The target is a DUF2218 domain-containing protein from Donghicola.

Target sequence: MKTFTIFRTDNASRYLQQLCKHFQHKTEVVFTATEGRCVFDVATAQMIAGDDLLKVTIEAEDAAGLERGQNVIWKHLERFAFRESLPAPDWQIV

Starting binder sequence: MTAIEWAEKAYDESKEIIEKLIKDPSTPSFIRNSLSRFRRLIRAVRENGEEQAEEAIAGLGFDEEKLQQEAVMALDLIEDYLNQ

All structures and effects on binding described here are predictions from computer-built interfaces, and none has been measured.

The first step makes the binder mutations A3V, E64R and D76F, and predicted affinity decreases sharply. In the starting design, A3 rests against target F82 and E64 forms a salt bridge with target R83. D76, on the binder's fourth helix, hydrogen-bonds to target H22 and H76 and pairs with K26 and R79. Phenylalanine can make none of these polar interactions, and arginine at 64 would face a like charge. Either could explain why the variant has no reliable placement. The starting sequence remains the working design.

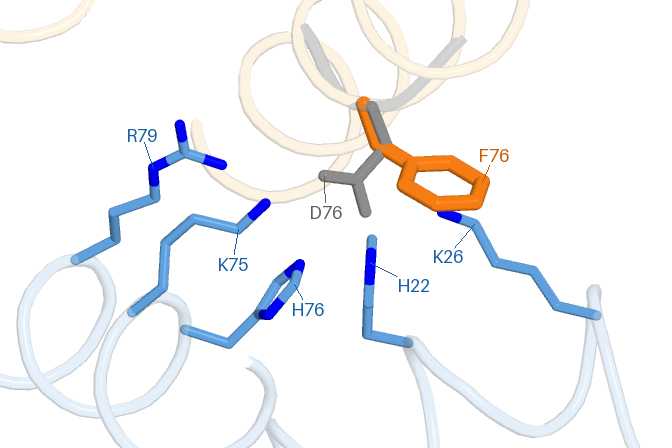
D76F overlaid on the earlier design's pose near target H22, K26, K75, H76 and R79, with the old side chain gray, the new one orange and target residues blue. These views use one predicted model apiece and draw its polar contacts as dashes; the text follows the consensus of the predictions, so the two can differ.

With Q68Y and D76H, the binder is predicted to bind much more weakly. Binder Q68, also on helix 4, hydrogen-bonds to the backbone of target R79 and lies against F82. Tyrosine may be too bulky there, while histidine at 76 removes the negative charge. The binding mode becomes uncertain, and both mutations are dropped.

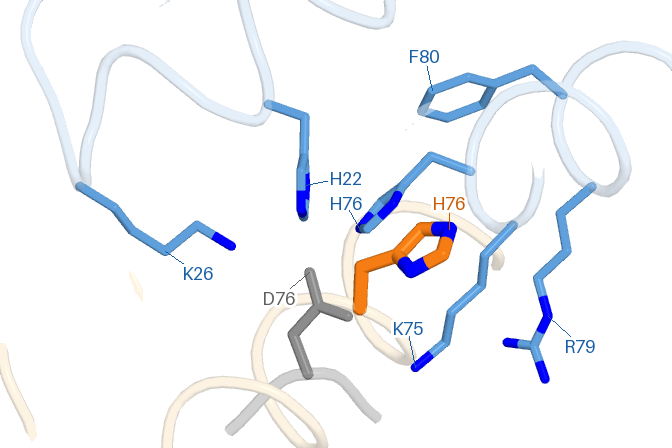
D76H with target H22, K26, K75, H76, R79 and F80.

Next come E64Q, Q68R and Q69K, and the modelled interface deteriorates badly. Binder Q69 only grazes target Q18 and F80 beforehand. Together the mutations remove an acid and add positive charges opposite a surface that already carries R79 and R83. Repulsion is a plausible cause, although there is no dependable complex to inspect.

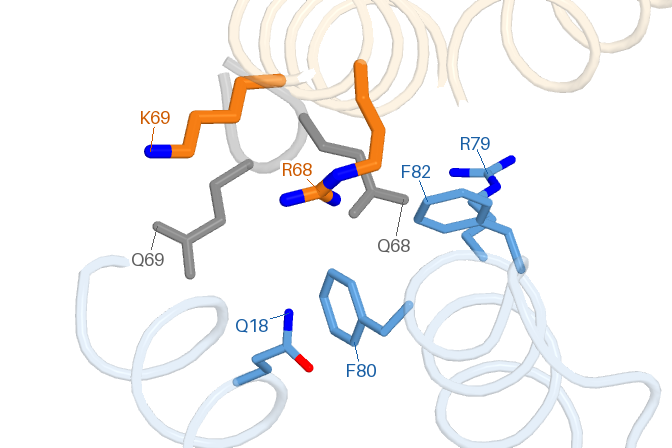
Q68R and Q69K with target Q18, R79, F80 and F82.

Pairing Q68W with D76Q greatly reduces predicted binding. Glutamine at 76 can still hydrogen-bond, but cannot form salt bridges with target K26 and R79, and tryptophan asks for much more room beside target F82. The variant does not dock convincingly, so the working design stands.

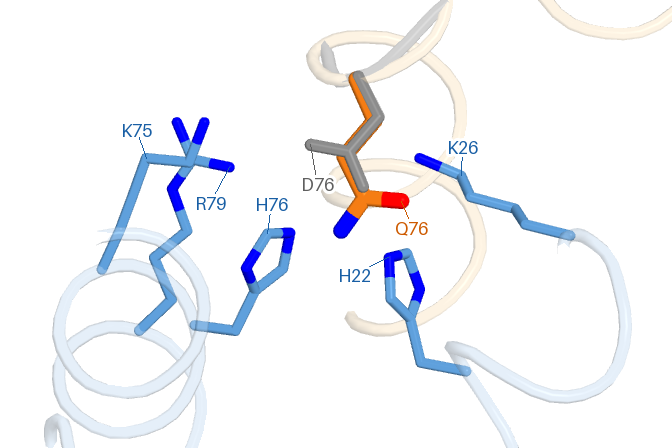
D76Q superposed on the earlier pose, with target H22, K26, K75, H76 and R79.

The step to A3G and M73I lowers predicted affinity. Glycine removes the methyl group that touches target F82 and may loosen the start of helix 1. On helix 4, M73 lies across target H22, H25 and K26, a surface that the shorter, β-branched isoleucine may follow less well. The placement is again uncertain, and neither mutation is kept.

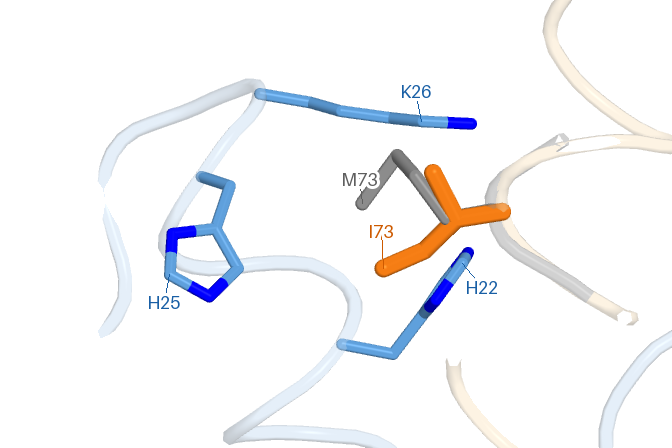
M73I with target H22, H25 and K26.

When E54A, Q68L and M73L are introduced, the modelled interface improves greatly. L68 gives up the glutamine's backbone hydrogen bond but packs against both F80 and F82 of the target, a natural setting for an aliphatic side chain. L73 keeps only the contact with target H22, and position 54, on helix 3, has no consistent contact before or after.

Nearby, binder Q69 now hydrogen-bonds to the backbone of target Q18 and leans on F80, and binder E65 adds packing to its hydrogen bond with Q18. Binder A3 loses touch with target F82, while D76 loses its packing on target H76 and its salt bridge to R79. Better nonpolar packing at 68 is an attractive explanation for the net gain, but that mutation is never tested alone. All three enter the working design.

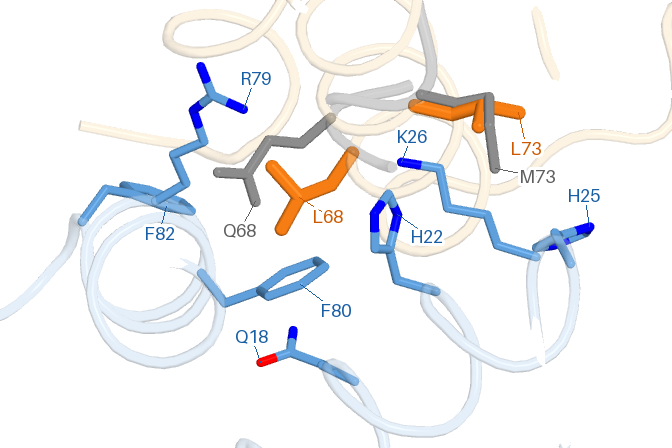
Q68L and M73L with target Q18, H22, H25, K26, R79, F80 and F82.

Adding S14N and D80S increases predicted affinity. Position 14, on helix 1, makes no lasting contact with the target in either form. Serine at 80 gives up the aspartate's salt bridge to target K26, so that pairing appears dispensable, perhaps because binder D76 still engages the lysine. Binder V72 packs against target H22 in this model, but the contacts do not clearly account for the gain. Both mutations are carried forward.

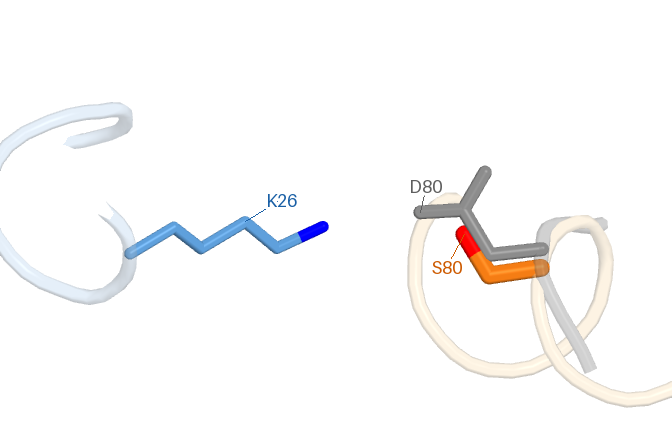
D80S with target K26.

The combination V72M and S80R is predicted to bind more weakly. Binder V72 sits among target H22, R79 and F80, and methionine keeps R79 and F80 but loses H22. Binder D76 also comes off H22 and regains its salt bridge to R79, while Q69 moves against H22. The compact valine may simply fit better. The arginine at 80 finds no stable partner, though its charge could be unwelcome near target K26. The working design is unchanged.

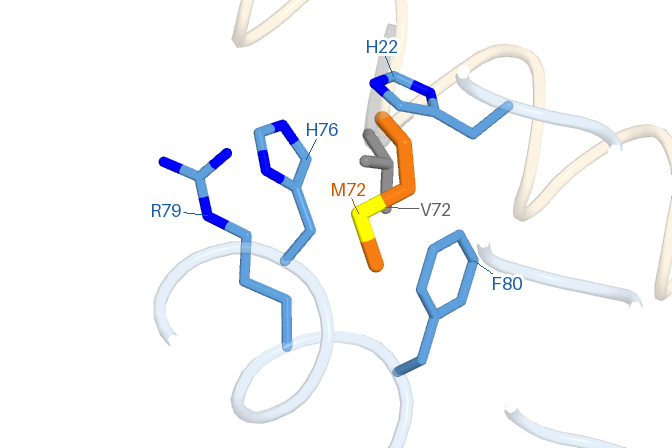
V72M with target H22, H76, R79 and F80.

After E65P and D76E, predicted affinity falls steeply. Proline cannot reproduce the hydrogen bond from binder E65 to target Q18, and it may distort helix 4. Glutamate at 76 keeps the charge but lengthens the side chain, which could misalign it with target H22, K26 and H76. No trustworthy pose emerges, and with proline present we cannot tell whether glutamate alone would be tolerated.

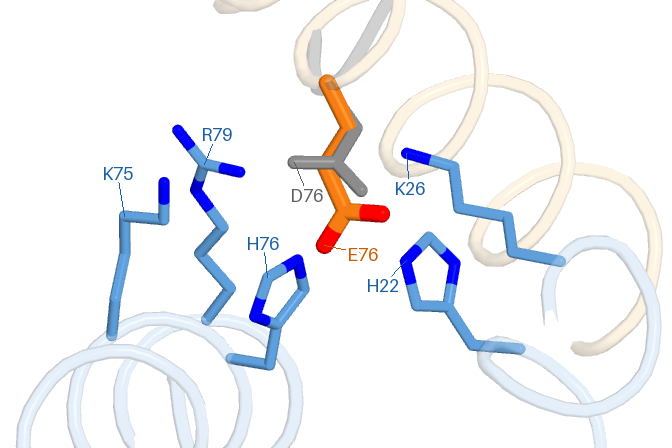
D76E laid onto the earlier pose, with target H22, K26, K75, H76 and R79.

For L75F with L77Q, predicted binding is reduced. Phenylalanine lies against target R79 as the leucine does, gaining no new partner. Position 77 makes no regular contact with the target either way, so a polar residue there might instead weaken the binder's own packing. Binder D76 trades its packing on target H22 for the salt bridge to R79. These contacts leave the loss largely unexplained, and the pair is discarded.

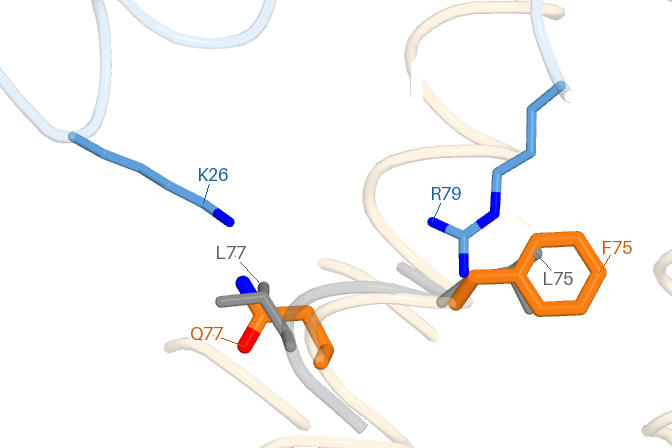
L75F and L77Q with target K26 and R79.

T2F and D76W together cause a large decrease in predicted affinity. T2, in the binder's N-terminal loop, only brushes target F82 and R83, so it has little contact to lose. Tryptophan at 76 puts a large neutral ring where a small carboxylate meets the target's histidines and K26. That seems the likelier reason why the variant finds no well-defined position.

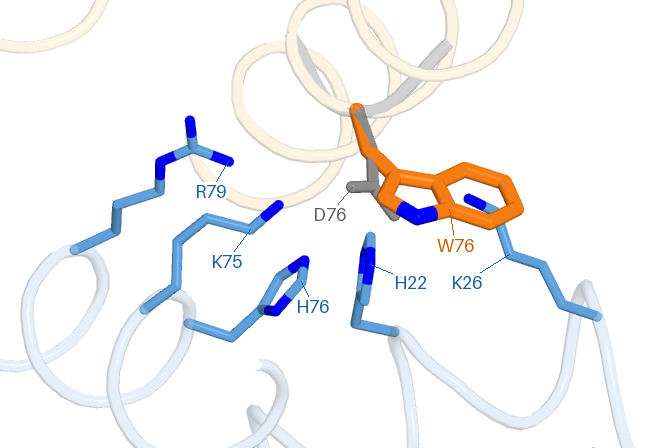
D76W overlaid on the earlier pose, with target H22, K26, K75, H76 and R79.

The following step, T2L with L75V, also makes the modelled interface deteriorate severely. Valine is shorter than leucine and less favorable in a helix, so it may fail to cover the side chain of target R79. A larger hydrophobic residue at binder position 2 could contribute too. Without a credible complex, the two effects cannot be separated.

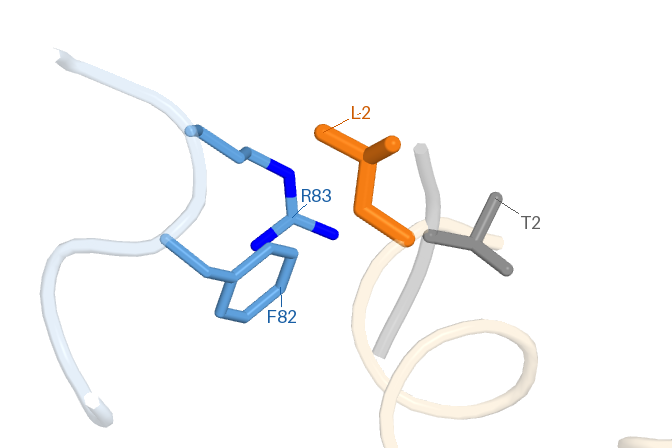
T2L superposed on the earlier pose, with target F82 and R83.

With S34G and V45A, the binder is predicted to bind more tightly. Both positions are on helix 2, and neither has a persistent target contact before or after. The differences appear on helix 4, where Q69 gains packing on target H22, and D76 exchanges its own H22 packing for packing on target H76 and the salt bridge to R79. The smaller side chains may let the binder's helices settle differently, but any such effect is indirect. The R79 bridge is an insufficient explanation, since it also appears in variants with weaker predicted binding. This becomes the working design.

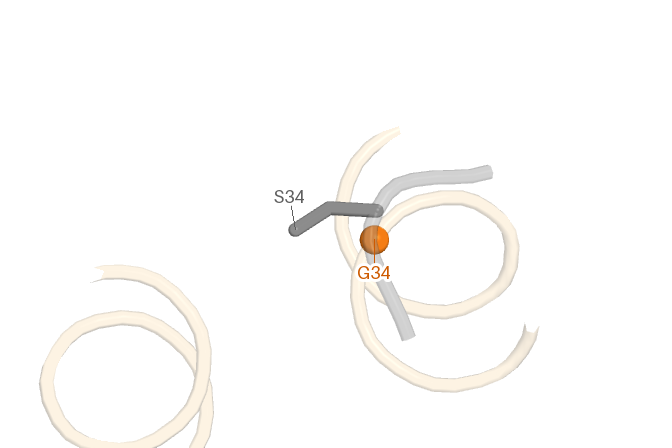
S34G, with no target residue close enough to be drawn.

Introducing M1Q and L73I reduces predicted binding substantially. Glutamine at the binder's N terminus still rests on target F82, as methionine does. L73 by now only skims target H22 and K26, and isoleucine skims H22 alone. Such small differences hardly explain so large a loss. A more polar partner for F82, or β-branching within helix 4, may be responsible, and neither mutation is retained.

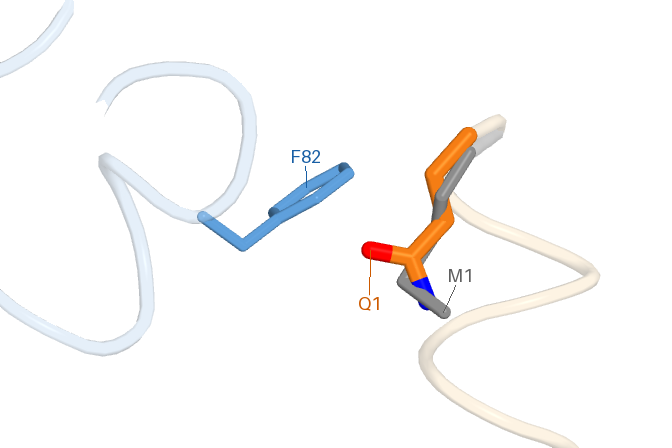
M1Q with target F82.

Predicted affinity drops heavily with L68V and D76A. Valine may be too short to span target F80 and F82, and alanine cannot make the aspartate's hydrogen bonds or salt bridges. With the nonpolar and the charged contacts both trimmed, the binder has no reliable pose.

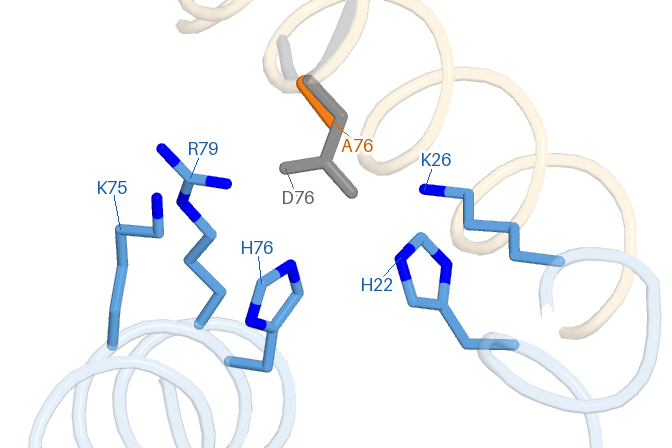
D76A laid onto the earlier pose, with target H22, K26, K75, H76 and R79.

Combining M1Q with D76Q leads to much weaker predicted binding. M1Q still allows a defined complex when paired with L73I, whereas here the placement becomes uncertain. That points toward the loss of charge at binder position 76, opposite target K26 and R79, though it falls short of a test of D76Q alone.

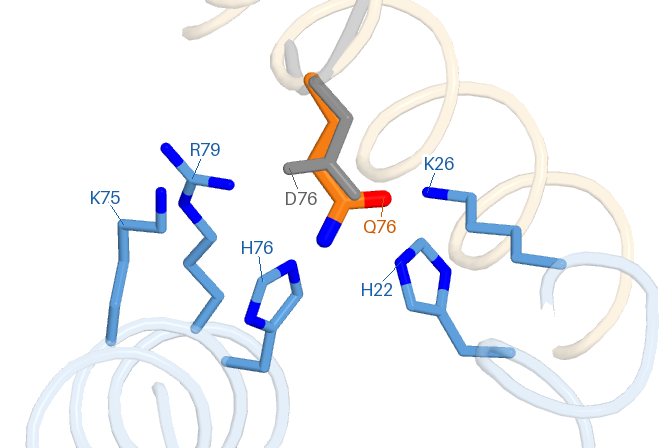
D76Q overlaid on the earlier pose, with target H22, K26, K75, H76 and R79.

A step with Q69I and D76H sharply decreases predicted affinity. Binder Q69 now hydrogen-bonds to the backbone of target Q18 while packing against H22 and F80. Isoleucine cannot supply that bond, and histidine cannot replace the carboxylate at 76. No convincing complex forms, and the working design is kept.

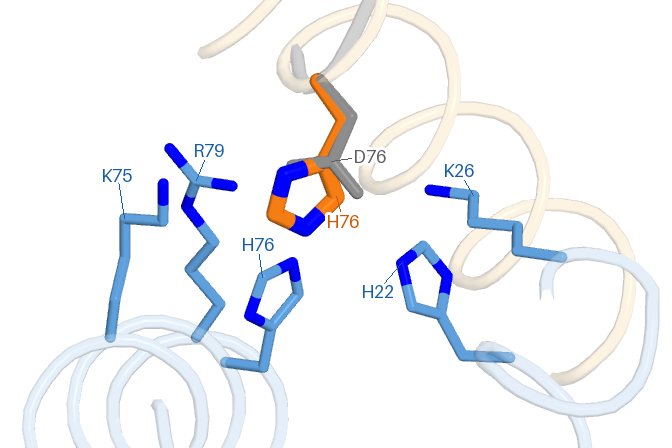
D76H superposed on the earlier pose, with target H22, K26, K75, H76 and R79.

With Q69F and L75I, the modelled interface deteriorates considerably. The phenylalanine packs against target K21 as well as H22 and F80, but the hydrogen bond to the Q18 backbone is gone, and binder E65 loses its hold on Q18 too. I75 scarcely reaches target R79, and binder D76 shifts its packing from target H76 to H22. The added aromatic contact apparently cannot make up for what is lost at Q18 and R79, so both mutations are dropped.

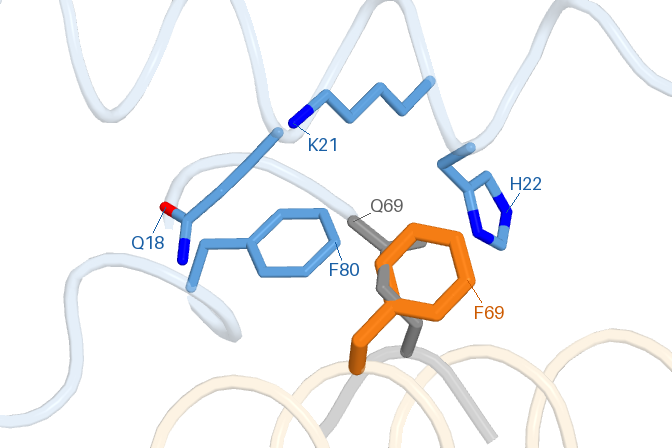
Q69F with target Q18, K21, H22 and F80.

The best design overall carries S14N, S34G, V45A, E54A, Q68L, M73L and D80S. It has a confidently modelled interface and is predicted to bind much more tightly than the starting design.

Final binder sequence: MTAIEWAEKAYDENKEIIEKLIKDPSTPSFIRNGLSRFRRLIRAARENGEEQAAEAIAGLGFDEEKLLQEAVLALDLIESYLNQ

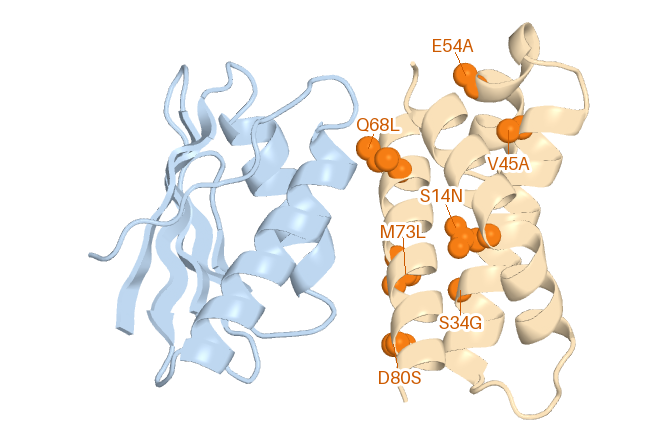
The whole final complex, with the target pale blue, the binder pale orange and the side chains that differ from the start shown as orange spheres.

Against this target, the predictions favor a helix that offers both nonpolar packing and well-placed acids. On the binder's helix 4, leucine at 68 covers target F80 and F82, a compact valine at 72 fits among H22, R79 and F80, and leucine at 75 lies along R79. Binder M1 and W6 add packing on target F82, with W6 also reaching R79. Aspartate is favored at 76, where it engages target H22, K26, H76 and R79, and binder E79 pairs with target K75 and R79. Every variant that replaces D76 loses a reliable pose, although each also carries another mutation. At the other end of the site, binder E65 and Q69 supply hydrogen bonds to target Q18.

The predictions disfavor variants with added positive charge on the binding face, aromatic residues at 68, 69, 75 or 76, β-branched residues at 68, 69, 73 or 75, or proline at 65. Because the mutations come in groups, these are tendencies rather than rules for single positions. The acid at binder position 80 appears unnecessary, and smaller side chains away from the interface, as at 34 and 45, can improve predicted binding.